Side-chain swaps in a minibinder against a CdiI immunity protein domain

The starting design is a helical minibinder of 84 residues that lays its first two helices against a CdiI immunity protein domain-containing protein from Cyanobacteriota. All structures and binding outcomes described here are computed predictions, not measurements.

Target sequence: MINQFPHLTQFFSSYFHQDWPLEADTPSDVVNNYRSSEPRPSVEAASQELSKLLEMPIAPSDLEAFILDELGCYYDPQSENQTVREWLESVQKSLNNPS

Starting binder sequence: MSEIEGRFIEGVEDTERHADMAERYAAKGERLNADVIIVVVETFVRRFMIALDKVEDPELKDFKAEKIAILERAYERVEELKRQ

The predicted pose of the binder on its target:
Amino acid sequence: MINQFPHLTQFFSSYFHQDWPLEADTPSDVVNNYRSSEPRPSVEAASQELSKLLEMPIAPSDLEAFILDELGCYYDPQSENQTVREWLESVQKSLNNPS
Amino acid sequence: MSEIEGRFIEGVEDTERHADMAERYAAKGERLNADVIIVVVETFVRRFMIALDKVEDPELKDFKAEKIAILERAYERVEELKRQ
């Protein structure tokens, strides 16, 4: 499944790695770092991949396992009372509308 | 151990684990997956080399050299996969 989502794999694995809290104060700061550090075409591809993922008929637990386990994202939005899907929707907005 | 050193422990080891993963995918003939993980390794190496370059504490010279060597070896491993 990772070969269908190469840019999301890069993003979550290498920006939300195990030591990410030492690089940034908040998950939003991590997203902003990614957007500003990678080529714009790569960020745009990640946004398109995220839209495709969010449109898939995926059970919530399978989406969680994909992001948190398969892609190695060390931020769990459920610790902040968000579902993984809700958080991914906010990430999608951030990738599309830098502010 | 300083907080600066902590920044490079798990992430640098993760870089090596991803290089292992890219090699395993390539050995299994799963080239598309290998190519995805190669990019992950390249991204880790770039990001950590930039961060390590900013570390100026002379007491961290050996730590810095150790982490750079790990990252350089991981990079060479995945660059070799690209030539296959």

Helix 2 of the binder supplies most of the interface. Its early turns, from Leu32 to Ile37, meet the target's Ile2 and Asn3, and its middle crosses the target helix bearing Thr9, Gln10, Ser13 and Ser14. Further along, the binder's Arg46 and Arg47 pair with target glutamates. Helix 1 lies beside the target's Gln18, Asp19, Leu22 and Glu23, and also touches target Ile2 through Tyr25. Each mutant is built on the template, the best design so far, and compared with it. All swaps are in the binder.

Swapping alanine 51 to arginine is predicted to be tolerated, with no real gain or loss. The alanine, on helix 2, has no lasting contact with the target, whereas the arginine reaches target Glu23 and forms a salt bridge. That glutamate already pairs with binder Arg47, so another partner may add little. The template keeps its alanine.

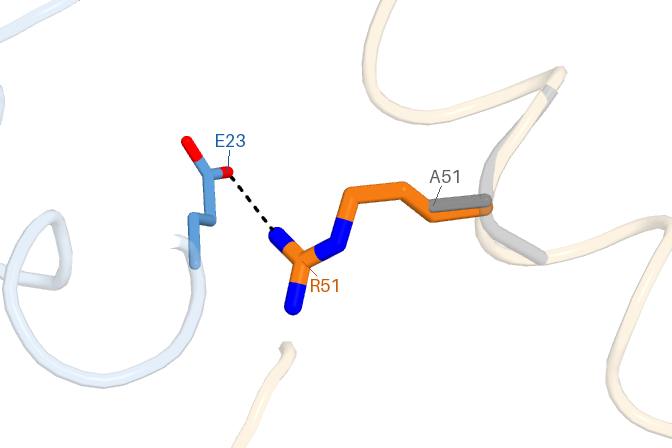
Alanine 51 to arginine beside target Glu23, with the old side chain in gray, the new one in orange and the target in blue. Here and below, any dashes link polar atoms that lie close in one sampled model; the text counts only contacts that most of the models share.

A mutant combining arginine 7 to aspartate with valine 40 to glutamate scores far below the template. Arg7 on helix 1 normally rests against target Leu22 and Glu23, and Val40 on helix 2 against Thr9 and Ser13. The mutant cannot be placed reliably on the target. Repulsion from Glu23 and burial of a charge at position 40 are both plausible causes.

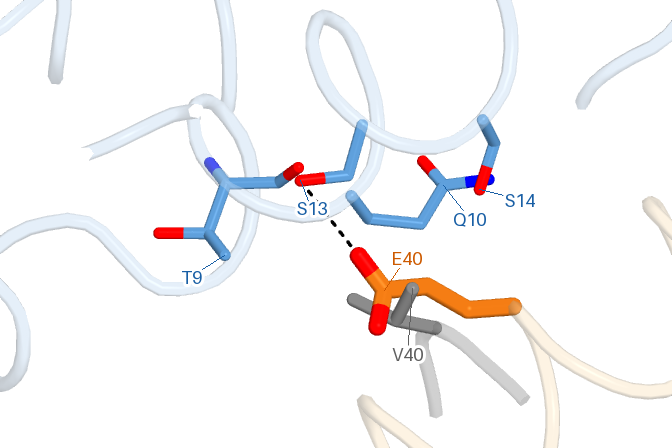
Valine 40 to glutamate, with target Thr9, Gln10, Ser13 and Ser14.

Changing arginine 46 to histidine and arginine 47 to tryptophan is predicted to be severely damaging. In the template, Arg46 forms a salt bridge with target Glu38, while Arg47 pairs with Glu23, leans on Tyr15 and hydrogen bonds to the backbone of Ser14. Neither replacement offers a dependable positive charge, which may be why no convincing complex emerges.

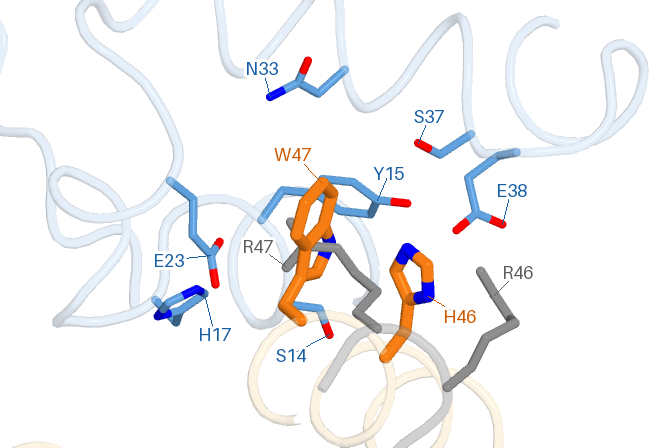
Arginine 46 to histidine and arginine 47 to tryptophan, with target residues including Ser14, Tyr15, Glu23 and Glu38.

With isoleucine 37 changed to glutamine, the binder is predicted to bind much more weakly. The isoleucine sits against target Ile2, but the polar glutamine only grazes Ile2 and Thr9. Nearby on helix 2, Asn33 loses its hold on target Ile2 and Asn3, and Val36 parts from Asn3. A hydrophobic side chain here appears to keep this whole end of the interface seated.

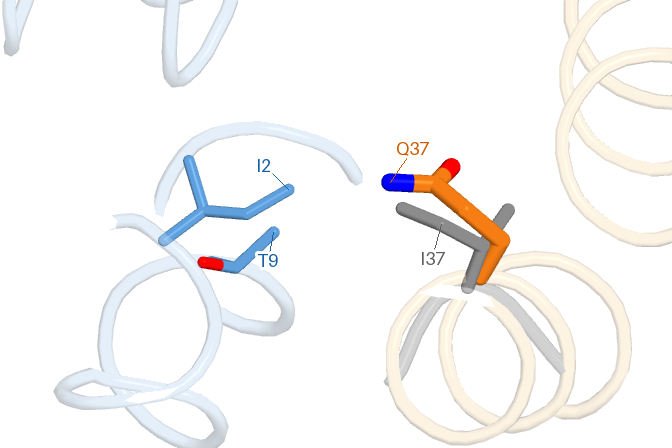
Isoleucine 37 to glutamine, near target Ile2 and Thr9.

Glycine 11 to asparagine, paired with valine 40 to glutamine, scores far below the template. Gly11 on helix 1 ordinarily makes a backbone hydrogen bond to target Asp19, and Val40 covers Thr9 and Ser13. The mutant's position on the target is uncertain. Both mutants with a longer, polar residue at 40 fare badly, but each carries another swap that could be responsible.

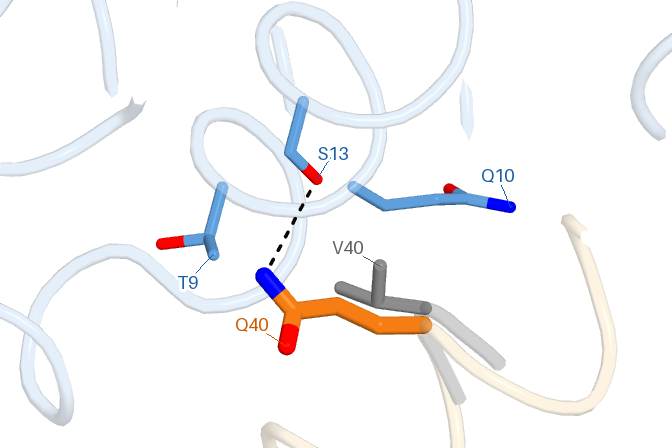
Valine 40 to glutamine, with target Thr9, Gln10 and Ser13.

On its own, arginine 47 to tryptophan is predicted to be highly damaging. No trustworthy bound arrangement is found, even with Arg46 intact. Arginine's flexible stem and charged tip can serve target Tyr15, Ser14 and Glu23 at once, something a rigid, neutral ring probably cannot do.

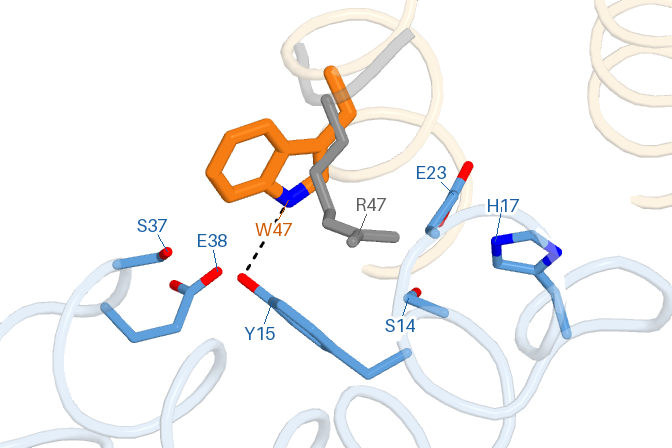
Arginine 47 to tryptophan, among target residues including Ser14, Tyr15 and Glu23.

The swap of threonine 43 to histidine scores far below the template. Thr43, in the middle of helix 2, hydrogen bonds to target Gln10 and fits against both Gln10 and Ser14. Histidine can also form hydrogen bonds, but its ring may be too large for this space. The modelled complex is too uncertain to confirm that.

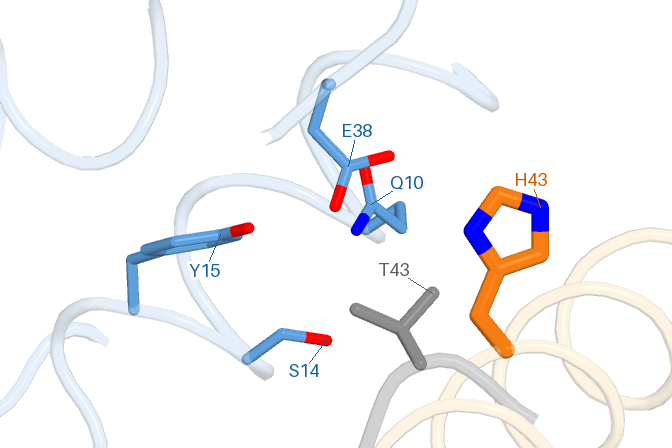
Threonine 43 to histidine, with target Gln10, Ser14, Tyr15 and Glu38.

Together, glycine 6 to asparagine and histidine 18 to threonine score about level with the template and are not kept. Both lie on helix 1, where Gly6 only brushes target Asp19 and Leu22, and His18 brushes Ser13. Neither replacement keeps a steady contact, and binder Phe44 also slips off Ser13. These contacts seem to contribute little.

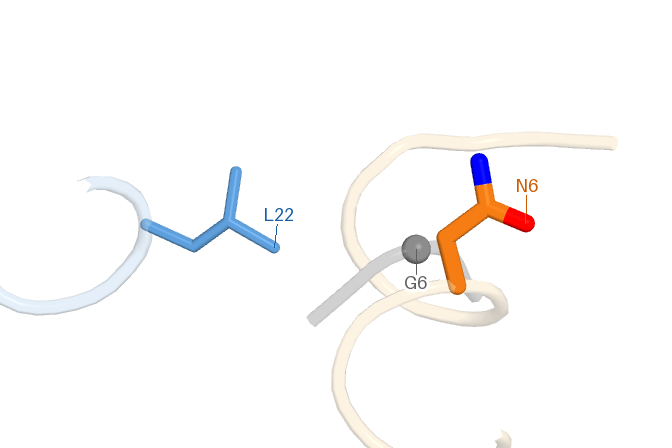
Glycine 6 to asparagine, near target Leu22.

Changing arginine 46 to methionine gives a mutant predicted to bind far more weakly. Methionine is long and flexible but cannot make the salt bridge to target Glu38, and the binder no longer settles into a credible position. Since Arg47 is untouched, this suggests that the charged group at 46 matters in its own right.

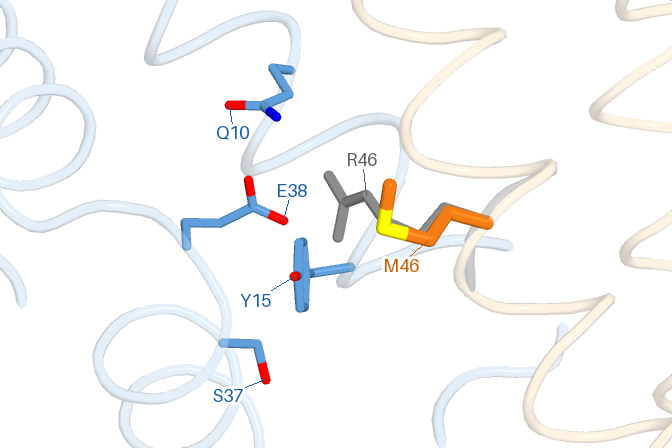
Arginine 46 to methionine, laid onto the template's pose, with target Gln10, Tyr15, Ser37 and Glu38.

Phenylalanine 48 to proline is predicted to be very damaging. The phenylalanine ring lies against His17 in a target loop, while the mutant has no well-defined placement. Proline removes the ring and also lacks the backbone amide hydrogen that a helix needs, so distortion of helix 2 may matter as much as the missing contact.

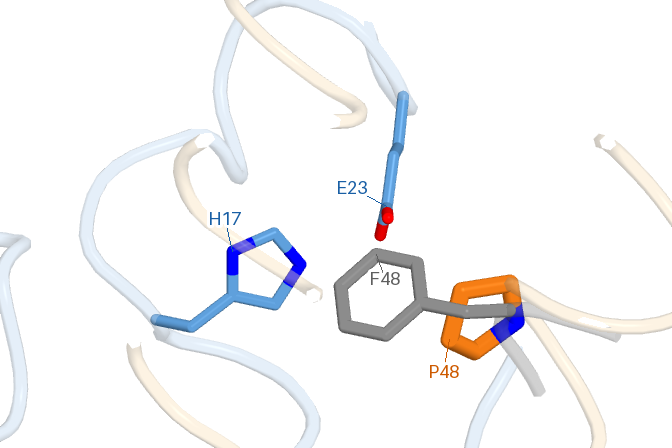
Phenylalanine 48 to proline, laid onto the template's pose, with target His17 and Glu23.

A mutant carrying glutamate 10 to threonine and phenylalanine 44 to leucine scores above the template. On helix 1, Thr10 still touches target Gln18 and Asp19, though without the earlier backbone hydrogen bond. On helix 2, Leu44 touches only Ser14, where phenylalanine also reached Ser13 and His17. Lost contacts do not explain a gain. Removing a negative charge beside Asp19 may help, or leucine may fit more easily, but neither swap is tested alone. Both enter the template.

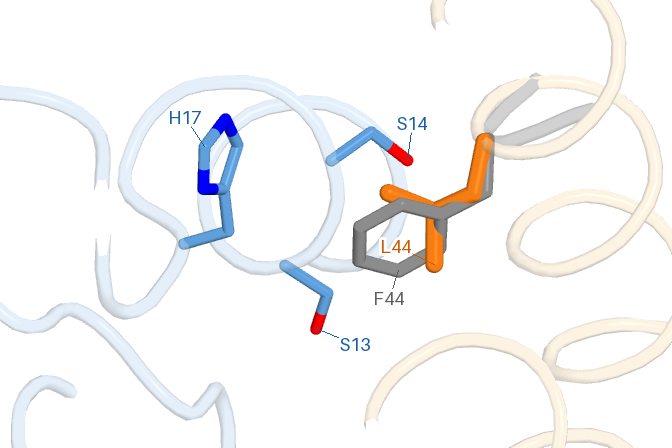
Phenylalanine 44 to leucine, with target Ser13, Ser14 and His17.

On this new template, aspartate 14 to histidine is predicted to be tolerated, with essentially no change. The aspartate, on helix 1, only skims target Ser13 and His17, whereas the histidine hydrogen bonds to the Ser13 backbone and rests on His17. Added contacts need not bring an advantage, perhaps because polar groups must give up water to make them. Asp14 stays.

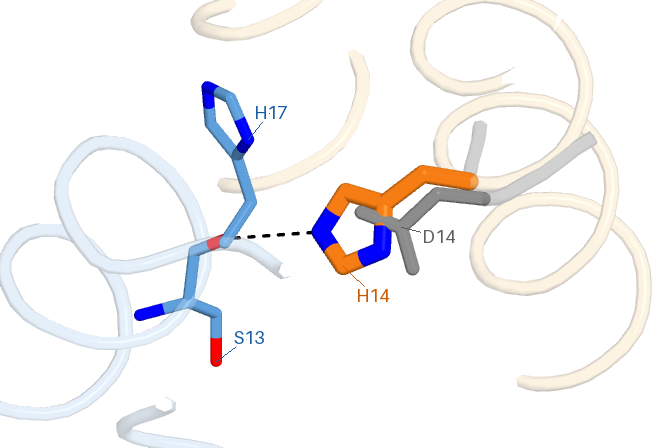
Aspartate 14 to histidine, beside target Ser13 and His17.

Valine 36 to tyrosine with arginine 47 to threonine scores far below the template. Val36 nestles among target Ile2, Asn3, Pro6 and Thr9, where tyrosine may be too bulky. Threonine, short and neutral, is unlikely to replace Arg47's links to Ser14, Tyr15 and Glu23. The mutant yields no dependable complex, and either swap could account for that.

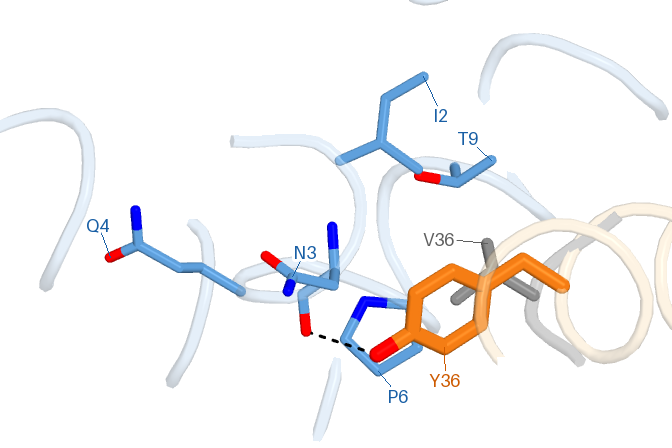
Valine 36 to tyrosine, with target Ile2, Asn3, Gln4, Pro6 and Thr9.

After a swap of valine 39 to glutamate, the binder is predicted to bind more weakly. The valine, on helix 2, presses against target Gln10, which the glutamate hardly touches. Binder Gly11 regains its backbone hydrogen bond to target Asp19, and Phe48 its contact with His17, but these apparently do not make up for the loss.

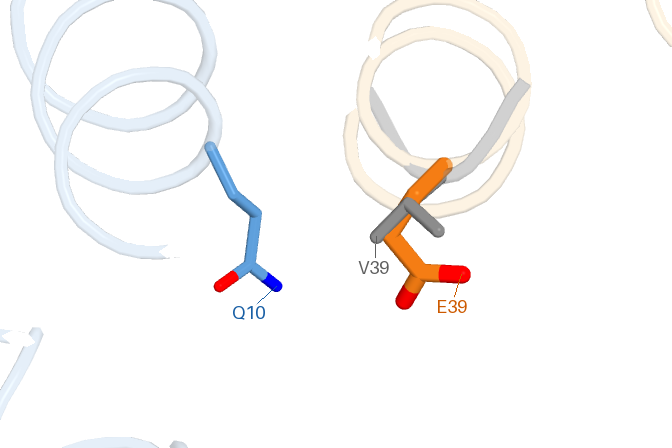
Valine 39 to glutamate, beside target Gln10.

The combination of aspartate 14 to lysine and asparagine 33 to valine is predicted to be damaging. Lys14 gains a hydrogen bond to the backbone of target Ser13, and binder Glu3 meets Leu22. Val33 still touches target Ile2 and Asn3 but loses asparagine's hydrogen bond to Asn3, while binder Val36 and Ile37 come away from Ile2. That loosening is a plausible cause, though the two swaps cannot be separated.

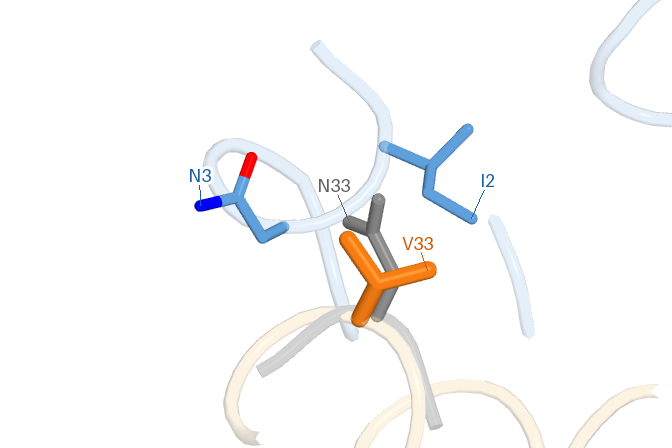
Asparagine 33 to valine, with target Ile2 and Asn3.

Threonine 43 to serine scores far below the template. Serine keeps the hydrogen bond and contact with target Gln10 but no longer touches Ser14, and Gln10 now lies against binder Val40 instead of Val39. The side chains differ by just a methyl group. Taken with the histidine mutant, this suggests a closely fitted site where a hydroxyl alone is not enough.

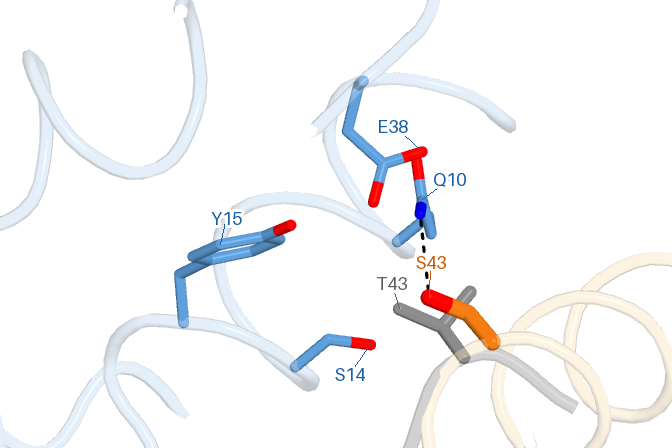
Threonine 43 to serine, with target Gln10, Ser14, Tyr15 and Glu38.

With arginine 7 changed to tyrosine, the binder is predicted to bind much more tightly. In the current template, the arginine touches target Leu22 and forms a salt bridge with Glu23. Tyrosine keeps both neighbors, trades the bridge for a hydrogen bond and extends to Asp19. Binder Glu3 also settles on Leu22, and Phe48 on His17. A broad ring with a polar tip seems well matched to this partly hydrophobic, partly acidic patch. Tyr7 joins the template.

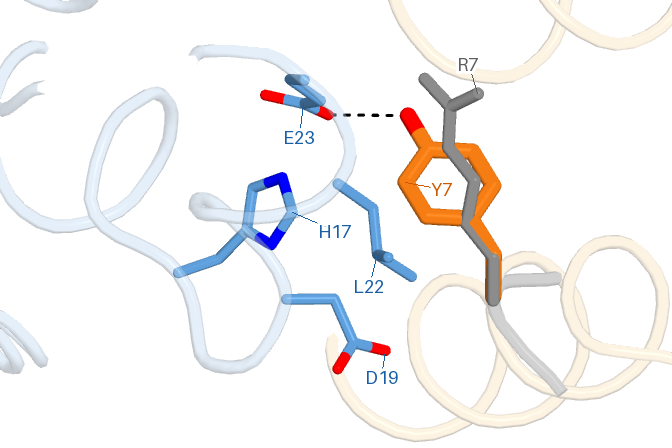
Arginine 7 to tyrosine, with target His17, Asp19, Leu22 and Glu23.

Swapping valine 39 to serine scores below the updated template. Like glutamate before it, serine keeps only a glancing contact with target Gln10. One replacement is long and charged and the other small and neutral, so their shared shortcoming is probably the loss of valine's branched, nonpolar surface. Val39 is retained.

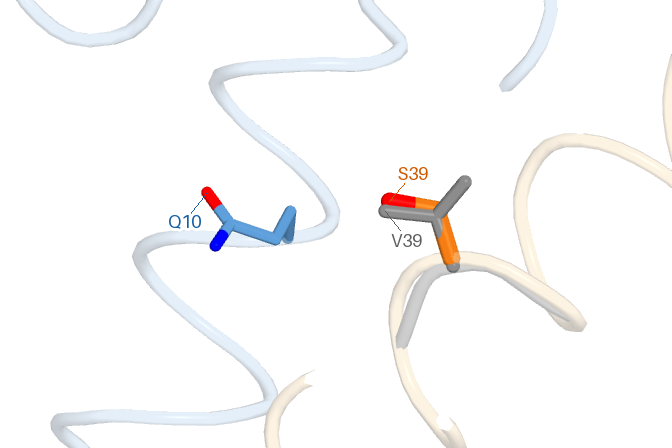
Valine 39 to serine, beside target Gln10.

Threonine 10 to arginine is predicted to be advantageous. In this template, the threonine touches target Gln18 and Asp19 and hydrogen bonds to the latter. Arginine exchanges those contacts for a salt bridge with Asp19, and the swap is kept. The progression at position 10 from negative to neutral to positive fits a preference for complementing Asp19's charge, although only this step is tested in isolation.

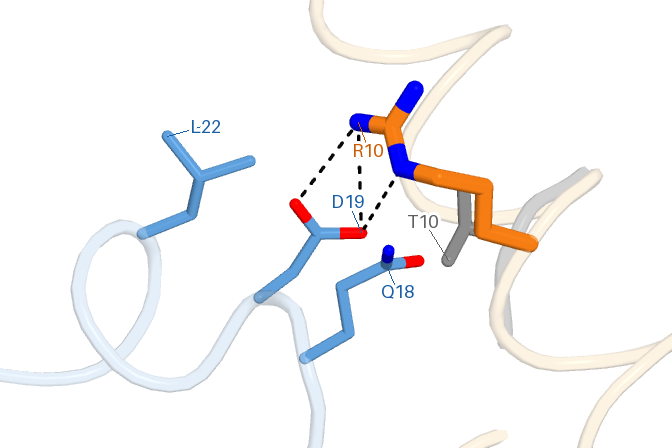
Threonine 10 to arginine, with target Gln18, Asp19 and Leu22.

The best design of the series differs from the start by Tyr7, Arg10 and Leu44. It scores far above the starting design, and its interface is predicted with confidence.

Final binder sequence: MSEIEGYFIRGVEDTERHADMAERYAAKGERLNADVIIVVVETLVRRFMIALDKVEDPELKDFKAEKIAILERAYERVEELKRQ

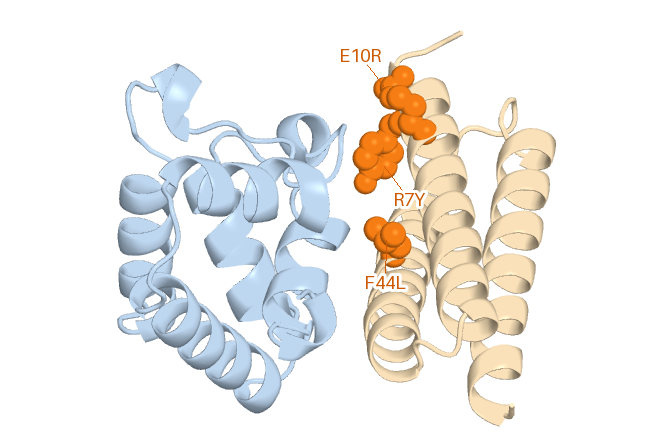
The whole final complex, with the target in pale blue, the binder in pale orange and the side chains that differ from the start as orange spheres.

Against this target, the predictions favor a closely fitted helix 2. They call for threonine at 43 against target Gln10 and Ser14, a branched nonpolar residue at 39 beside Gln10, and a hydrophobic one at 37 against Ile2. Arginines at 46 and 47 answer the target's Glu38 and Glu23. The binder's Asn33, Val36, Val40 and Leu44 are sensible to keep, though their evidence comes only from paired swaps, as is Phe48, which is compared only with proline. On helix 1, the favored residues are tyrosine at 7, across target Asp19, Leu22 and Glu23, and arginine at 10, facing Asp19.

The predictions argue against making helix 2's nonpolar contacts polar, changing the size of residue 43, removing the charge at 46 or 47, or placing proline within that helix. Extra contacts from binder positions 14 and 51 bring no clear benefit, so the priority is a snug fit along helix 2, with complementary partners for the target's acidic residues.